# Fitting a nanobody to a RelE/ParE family toxin

How does a binder cover hydrophobic side chains while satisfying the charges beside them? A type II toxin-antitoxin RelE/ParE family toxin from Actinomycetes poses this problem where its helices meet a strand, mixing leucine and methionine with acidic and basic residues. All structures and outcomes here are computed predictions, untested by experiment.

Target sequence: MSDQSYRIEVSGSAMRALSRLPEKMADAVLRFLDGPLTENPMRVTKPLGAELDSMRSGYVGIAYRVLVRIDEDKRVVQVMRIAHRADAYRPF

Starting nanobody: EVQLVESGGGLVQAGGSLRLFCAASGFTISGVAMAWLRQAPGKRREWVALIFRSEQAIYADSVKDRFTISRDNAKNTVSLQMNSLKPEDTAIYFCARFDPDDDILWGQGTQVTVSS

Computed backbone of the complex, before any changes:
Amino acid sequence: MSDQSYRIEVSGSAMRALSRLPEKMADAVLRFLDGPLTENPMRVTKPLGAELDSMRSGYVGIAYRVLVRIDEDKRVVQVMRIAHRADAYRPF
Amino acid sequence: EVQLVESGGGLVQAGGSLRLFCAASGFTISGVAMAWLRQAPGKRREWVALIFRSEQAIYADSVKDRFTISRDNAKNTVSLQMNSLKPEDTAIYFCARFDPDDDILWGQGTQVTVSS
């Protein structure tokens, strides 16, 4: 069976958030996106509930979260939010 | 020595085009993620475009459909084709390498100035 890496899409709001992160955190987020998230998004994210029940959360260090939607059939991960944990789980 | 050197910047009229180049030495670009960022006077450095090891490209909304990031393995360079330039694109443009096993490597930057 061939390698089944996912395609990563990043929303405009998530891309703007990435631009505002401290340099070290931006690097950590990009490493997460280009590695674990691309390789096995279901393994490296946790499902969310309530108003966010279509989404999953990936952890980047202690303080940052990457919220995604995963389309298993198309093998696409949409990065919807990149934020500090204090703000990450607010409704869209 | 491991380094990135940007070139291709300059002064251009609004609506014009420029192509930036980032030459890598001391490592091969094919195995790492590469990016272009920019910093305008008085502003924070911001993401412009990213190219993953998989060759996926991601762009800031402000440059989407106008800028194209690409990789040339034969020349060991990354380029940024910038079309339909606007005064707001005026900034120092930096090339960067992201390697999971190493610190971020930055170039020195190349100035792009877009006049009205």

Numbering runs sequentially along each chain, without an antibody scheme. Each candidate is compared with the parent sequence, the best design so far.

## Phe98Arg

Phe98Arg, in the binder's CDR3 loop, is predicted to strengthen binding greatly. Phenylalanine rests against target Leu30, whereas arginine forms a salt bridge with target Asp27. Binder Phe52 trades target Ile8 for Leu30, and binder Asp99 and Asp101 pair with target Arg31. Better charge matching along this helix may explain the gain. The mutation is kept.

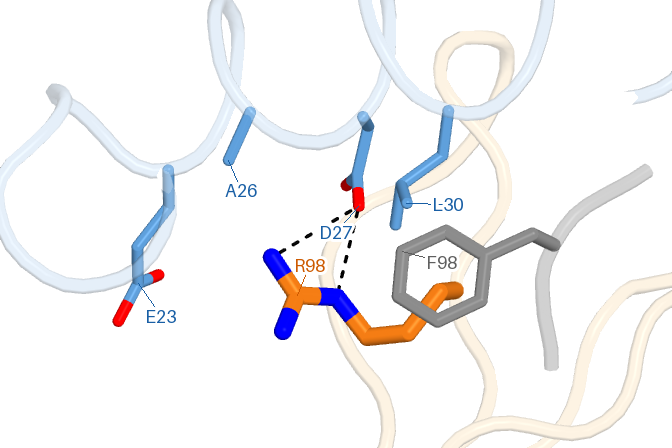
Phe98Arg beside target Asp27 and Leu30, with the old side chain gray, the new one orange and target residues blue. Here and below, any dashes link polar atoms that lie close in one sampled model; the discussion ignores those that don't recur across predictions.

## Ile58Val and Asp99Pro

Together, Ile58Val and Asp99Pro are strongly disfavored by the calculation. In CDR2, valine retains isoleucine's contacts with target Val10 and Met15. Proline touches target Asp27 and Arg31, but the salt bridges from binder positions 99 and 101 to Arg31 disappear. Lost charge pairing is a plausible cause, though neither mutation is tested alone.

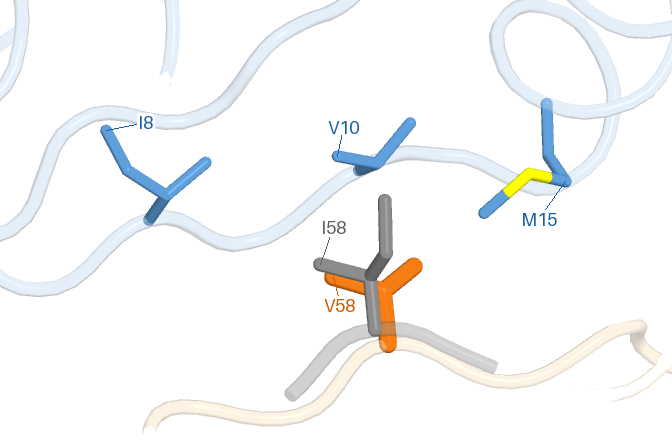
Ile58Val near target Ile8, Val10 and Met15.

## Pro100Gln

The Pro100Gln candidate is expected to be a much weaker binder. Proline lies against target Asp27 and Arg31; with glutamine, the nanobody cannot be placed reliably. Proline restricts the backbone, so it may hold this version of CDR3 in shape.

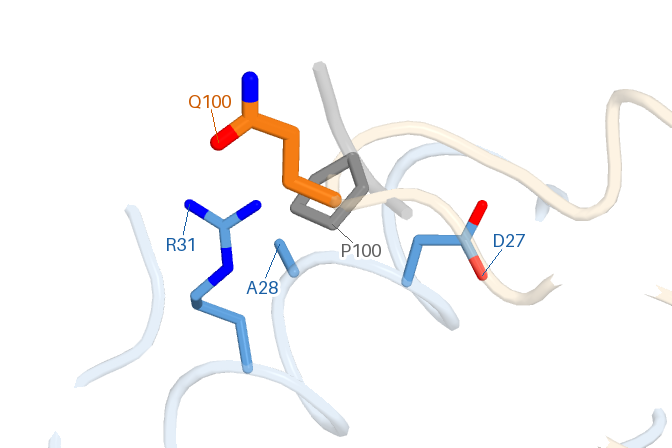
Pro100Gln laid onto the parent's pose, near target Asp27 and Arg31.

## Asp99Ser

Asp99Ser is predicted to destabilize the complex severely. Aspartate pairs with target Arg31, while neutral serine finds no lasting partner. Binder Asp101 also loses its bridge to Arg31, suggesting that this loop depends on its acids meeting that positive charge.

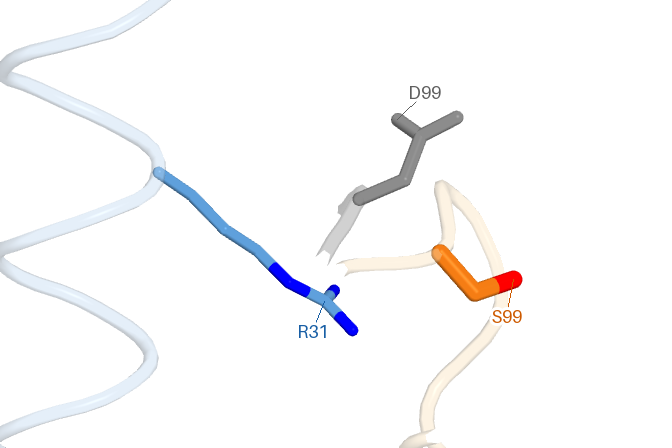
Asp99Ser near target Arg31, with the old binder laid onto the new pose.

## Arg98Ile

The calculation favors Arg98Ile. Isoleucine gives up the salt bridge to target Asp27 and settles against Leu30. Binder Trp47 gains a backbone hydrogen bond to target Ser19 and contact with Ala26, while binder Leu50 reaches target Met15. The original phenylalanine also touches Leu30, so the advantage may lie in isoleucine's more compact shape. This candidate becomes the parent sequence.

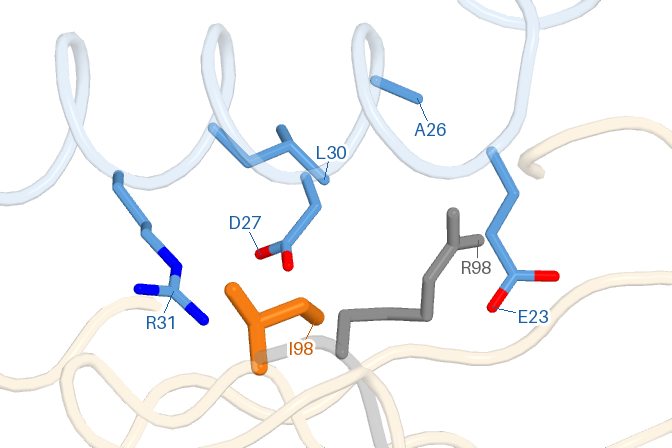
Arg98Ile among target Ala26, Asp27 and Leu30.

## Pro100Glu

Pro100Glu is predicted to be harmless, with no clear gain. Proline's backbone hydrogen bond to target Arg31 gives way to a glancing contact, with no salt bridge despite the opposite charges. New backbone bonds from binder Asp99 and Ile104 to target Asp27 and Glu23, respectively, may compensate. The parent sequence stays.

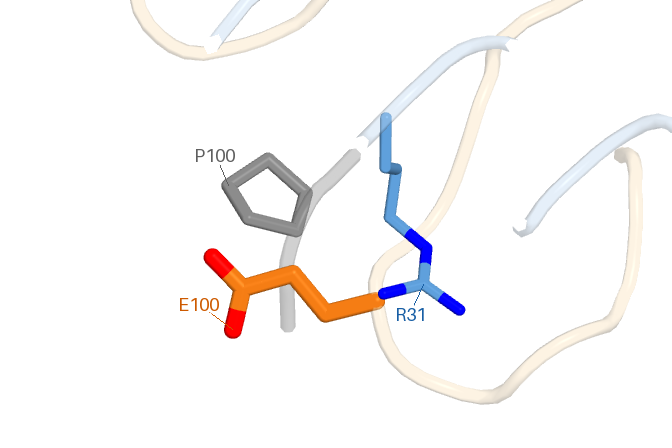
Pro100Glu beside target Arg31.

## Phe52Asn and Asp99Gly

Combining Phe52Asn with Asp99Gly is predicted to weaken binding greatly. In the parent sequence, Phe52 of CDR2 covers target Ile8, Leu33 and Asp34, and binder Asp99 makes a backbone hydrogen bond to target Arg31. The candidate has no dependable bound arrangement, and this pair cannot tell us which mutation is responsible.

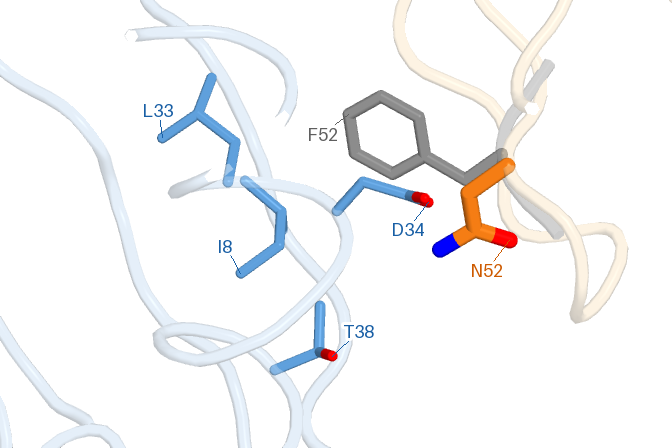
Phe52Asn near target Ile8, Leu33 and Asp34.

## Phe52Asn

Phe52Asn alone is predicted to be very harmful. The nanobody's placement is again uncertain, so the glycine is not needed for a large loss. A small polar amide probably cannot replace an aromatic ring against target Ile8 and Leu33.

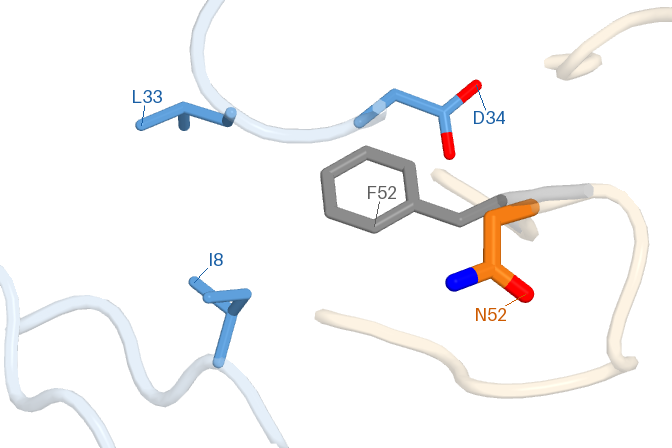
Phe52Asn laid onto the parent's pose, beside target Ile8, Leu33 and Asp34.

## Ile98Val and Asp99Glu

With Ile98Val and Asp99Glu, the nanobody is expected to be a weaker binder. Valine still meets target Leu30. The longer glutamate touches target Arg31 but approaches the like charge of Asp34, and binder positions 99, 100 and 102 lose their backbone bonds to Arg31. Either repulsion or valine's smaller surface could contribute.

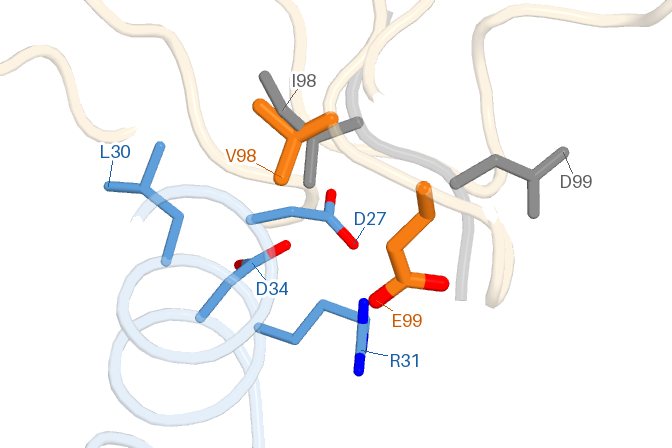
Ile98Val and Asp99Glu near target Leu30, Arg31 and Asp34.

## Arg53Lys

Arg53Lys, in CDR2, is predicted to destabilize the complex. Lysine keeps the packing and its own backbone bond with target Asp34, but loses arginine's salt bridge and hydrogen bond to that residue's backbone. CDR3 backbone bonds to target Arg31 also vanish. Positive charge alone seems insufficient; arginine's flat guanidinium group can donate hydrogen bonds over a wider span.

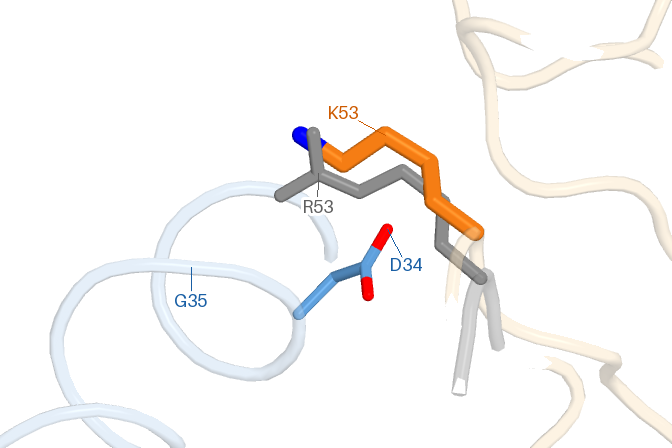
Arg53Lys beside target Asp34 and Gly35.

## Pro100Gln with Ile98 present

On the current parent sequence, Pro100Gln is predicted to be helpful. Glutamine preserves the backbone bond to target Arg31, lies against that residue and adds a hydrogen bond to its backbone. Salt bridges form between binder Arg53 and target Glu39, and between binder Asp103 and target Arg31.

The earlier Pro100Gln candidate differs only in having Arg98, so the effect of this mutation depends on its neighbor. Gln100 is carried forward.

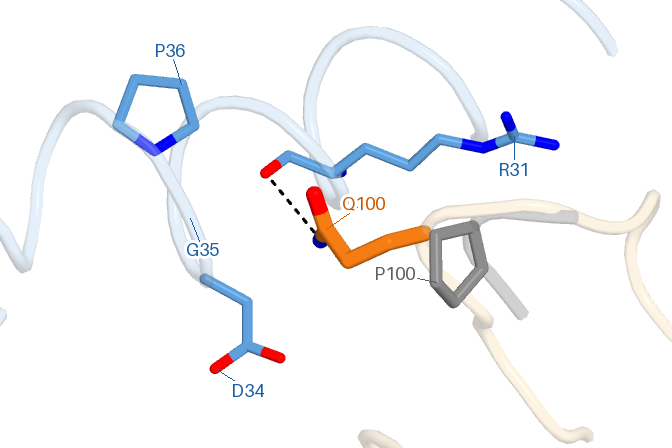
Pro100Gln near target Arg31, Asp34 and Gly35.

## Arg53Leu

The calculation strongly disfavors Arg53Leu. Leucine retains only a backbone bond to target Asp34, losing the other contacts there and the salt bridge to Glu39. Together with the lysine result, this suggests that the acidic patch needs both arginine's charge and its geometry.

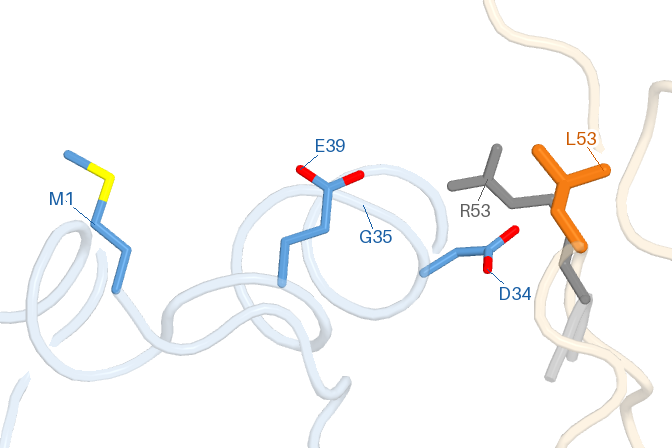
Arg53Leu near target Asp34 and Glu39.

## Asp103Pro

Asp103Pro is predicted to leave binding about unchanged. This CDR3 aspartate pairs with target Arg31 but also sits near negatively charged Asp27; proline only grazes them. Removing an attraction and a repulsion together may cancel out. The parent sequence keeps Asp103.

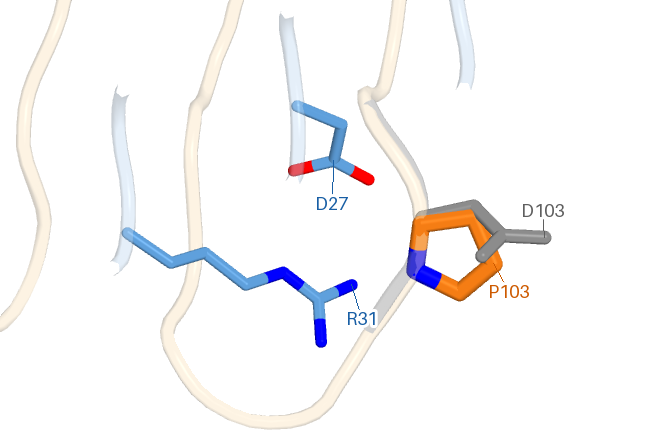
Asp103Pro beside target Asp27 and Arg31.

## Phe52Leu

Phe52Leu is predicted to weaken binding. Leucine touches target Asp34 but no longer reaches Ile8 or Leu33, and binder Gln100 loses its hold on target Arg31. Hydrophobicity apparently does only part of the job, with the ring's breadth also mattering.

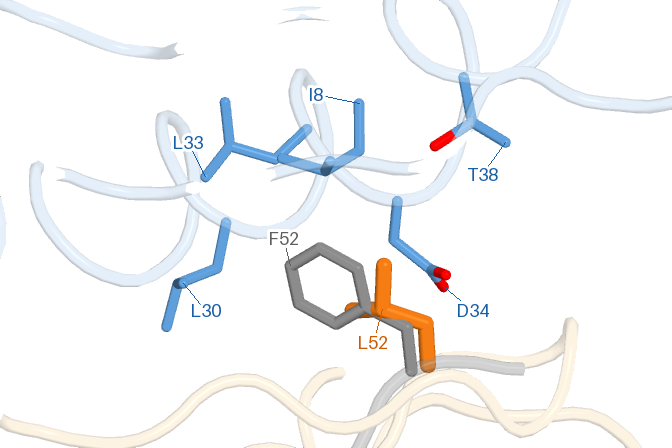
Phe52Leu among target Ile8, Leu33 and Asp34.

## Leu50Tyr

Leu50Tyr, in CDR2, is expected to give a much weaker binder. Tyrosine keeps leucine's contacts with target Met15 and Leu30 and adds Leu18. However, the nanobody shifts: its Trp47 leaves target Leu18, Ala26 and Leu30, and its Arg53 approaches the like charge of target Arg31. The larger side chain probably crowds an already filled space.

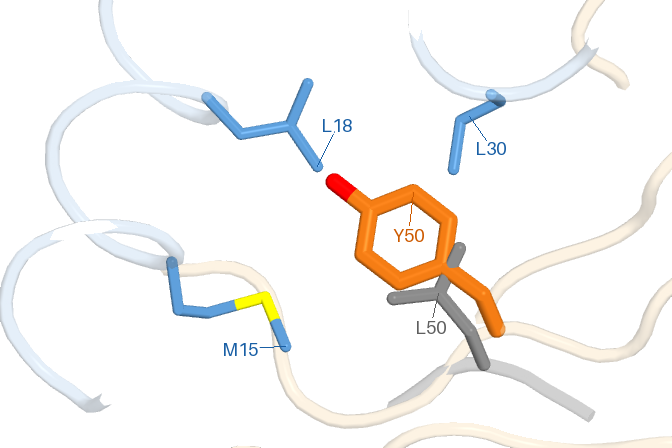
Leu50Tyr against target Met15, Leu18 and Leu30.

## Ser54Asn and Gln56Ser

Ser54Asn and Gln56Ser, both in CDR2, are together predicted to stabilize the complex. Where serine has no persistent contact, Asn54 hydrogen-bonds to target Ser5 and the backbone of Tyr6. Binder Ser56 gives up glutamine's packing against target Arg7 and Ile8 but keeps the bond to Ile8's backbone. Binder Ala33 also meets target Asp34. The pair may suit the strand's exposed backbone better, though neither mutation can be credited alone. Both are kept.

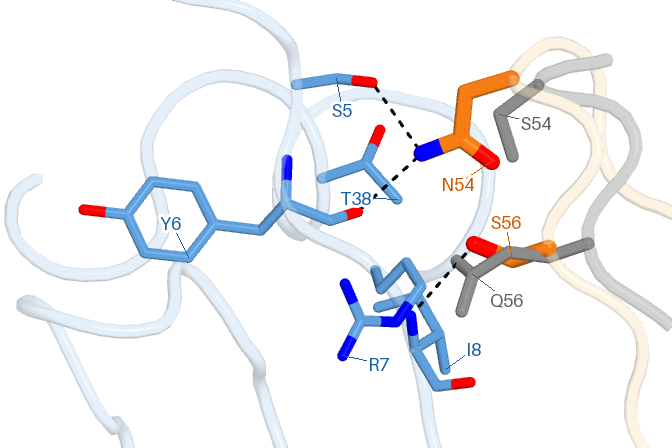
Ser54Asn and Gln56Ser along target Ser5, Tyr6, Arg7 and Ile8.

## What this target wants from a binder

The best design carries Ser54Asn, Gln56Ser, Phe98Ile and Pro100Gln, and is expected to be a much stronger binder than the starting nanobody.

Final sequence: EVQLVESGGGLVQAGGSLRLFCAASGFTISGVAMAWLRQAPGKRREWVALIFRNESAIYADSVKDRFTISRDNAKNTVSLQMNSLKPEDTAIYFCARIDQDDDILWGQGTQVTVSS

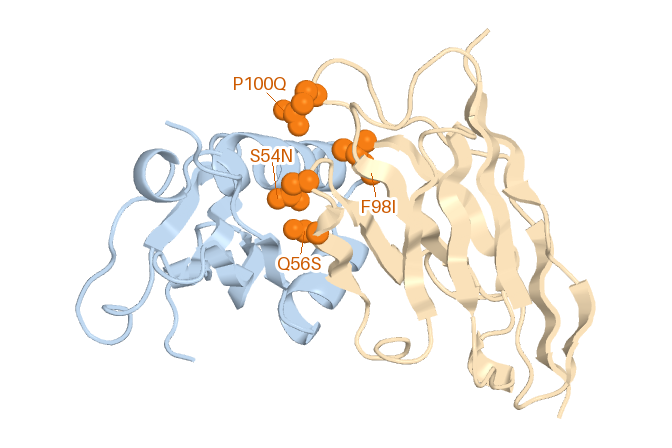
The final complex, with the target pale blue, the binder pale orange and side chains that differ from the start as orange spheres.

The predictions favor a closely fitted hydrophobic center: binder Trp47, Leu50 and Ile98 around target Leu30, and an aromatic Phe52 over target Ile8 and Leu33. Around it, they favor arginine at binder position 53 facing target Asp34 and Glu39, and short polar side chains at 54 and 56 bonding to the target's backbone. CDR3 does best engaging target Arg31, with aspartate at 99 and, once Ile98 is present, glutamine at 100. Framework Arg45 and Trp106 hold target Glu23, although no candidate varies them.

The predictions argue against extra bulk at binder position 50, a smaller side chain at 52, and replacing Arg53 or Asp99. They also favor judging CDR3 mutations in context, since one neighboring change can reverse an outcome.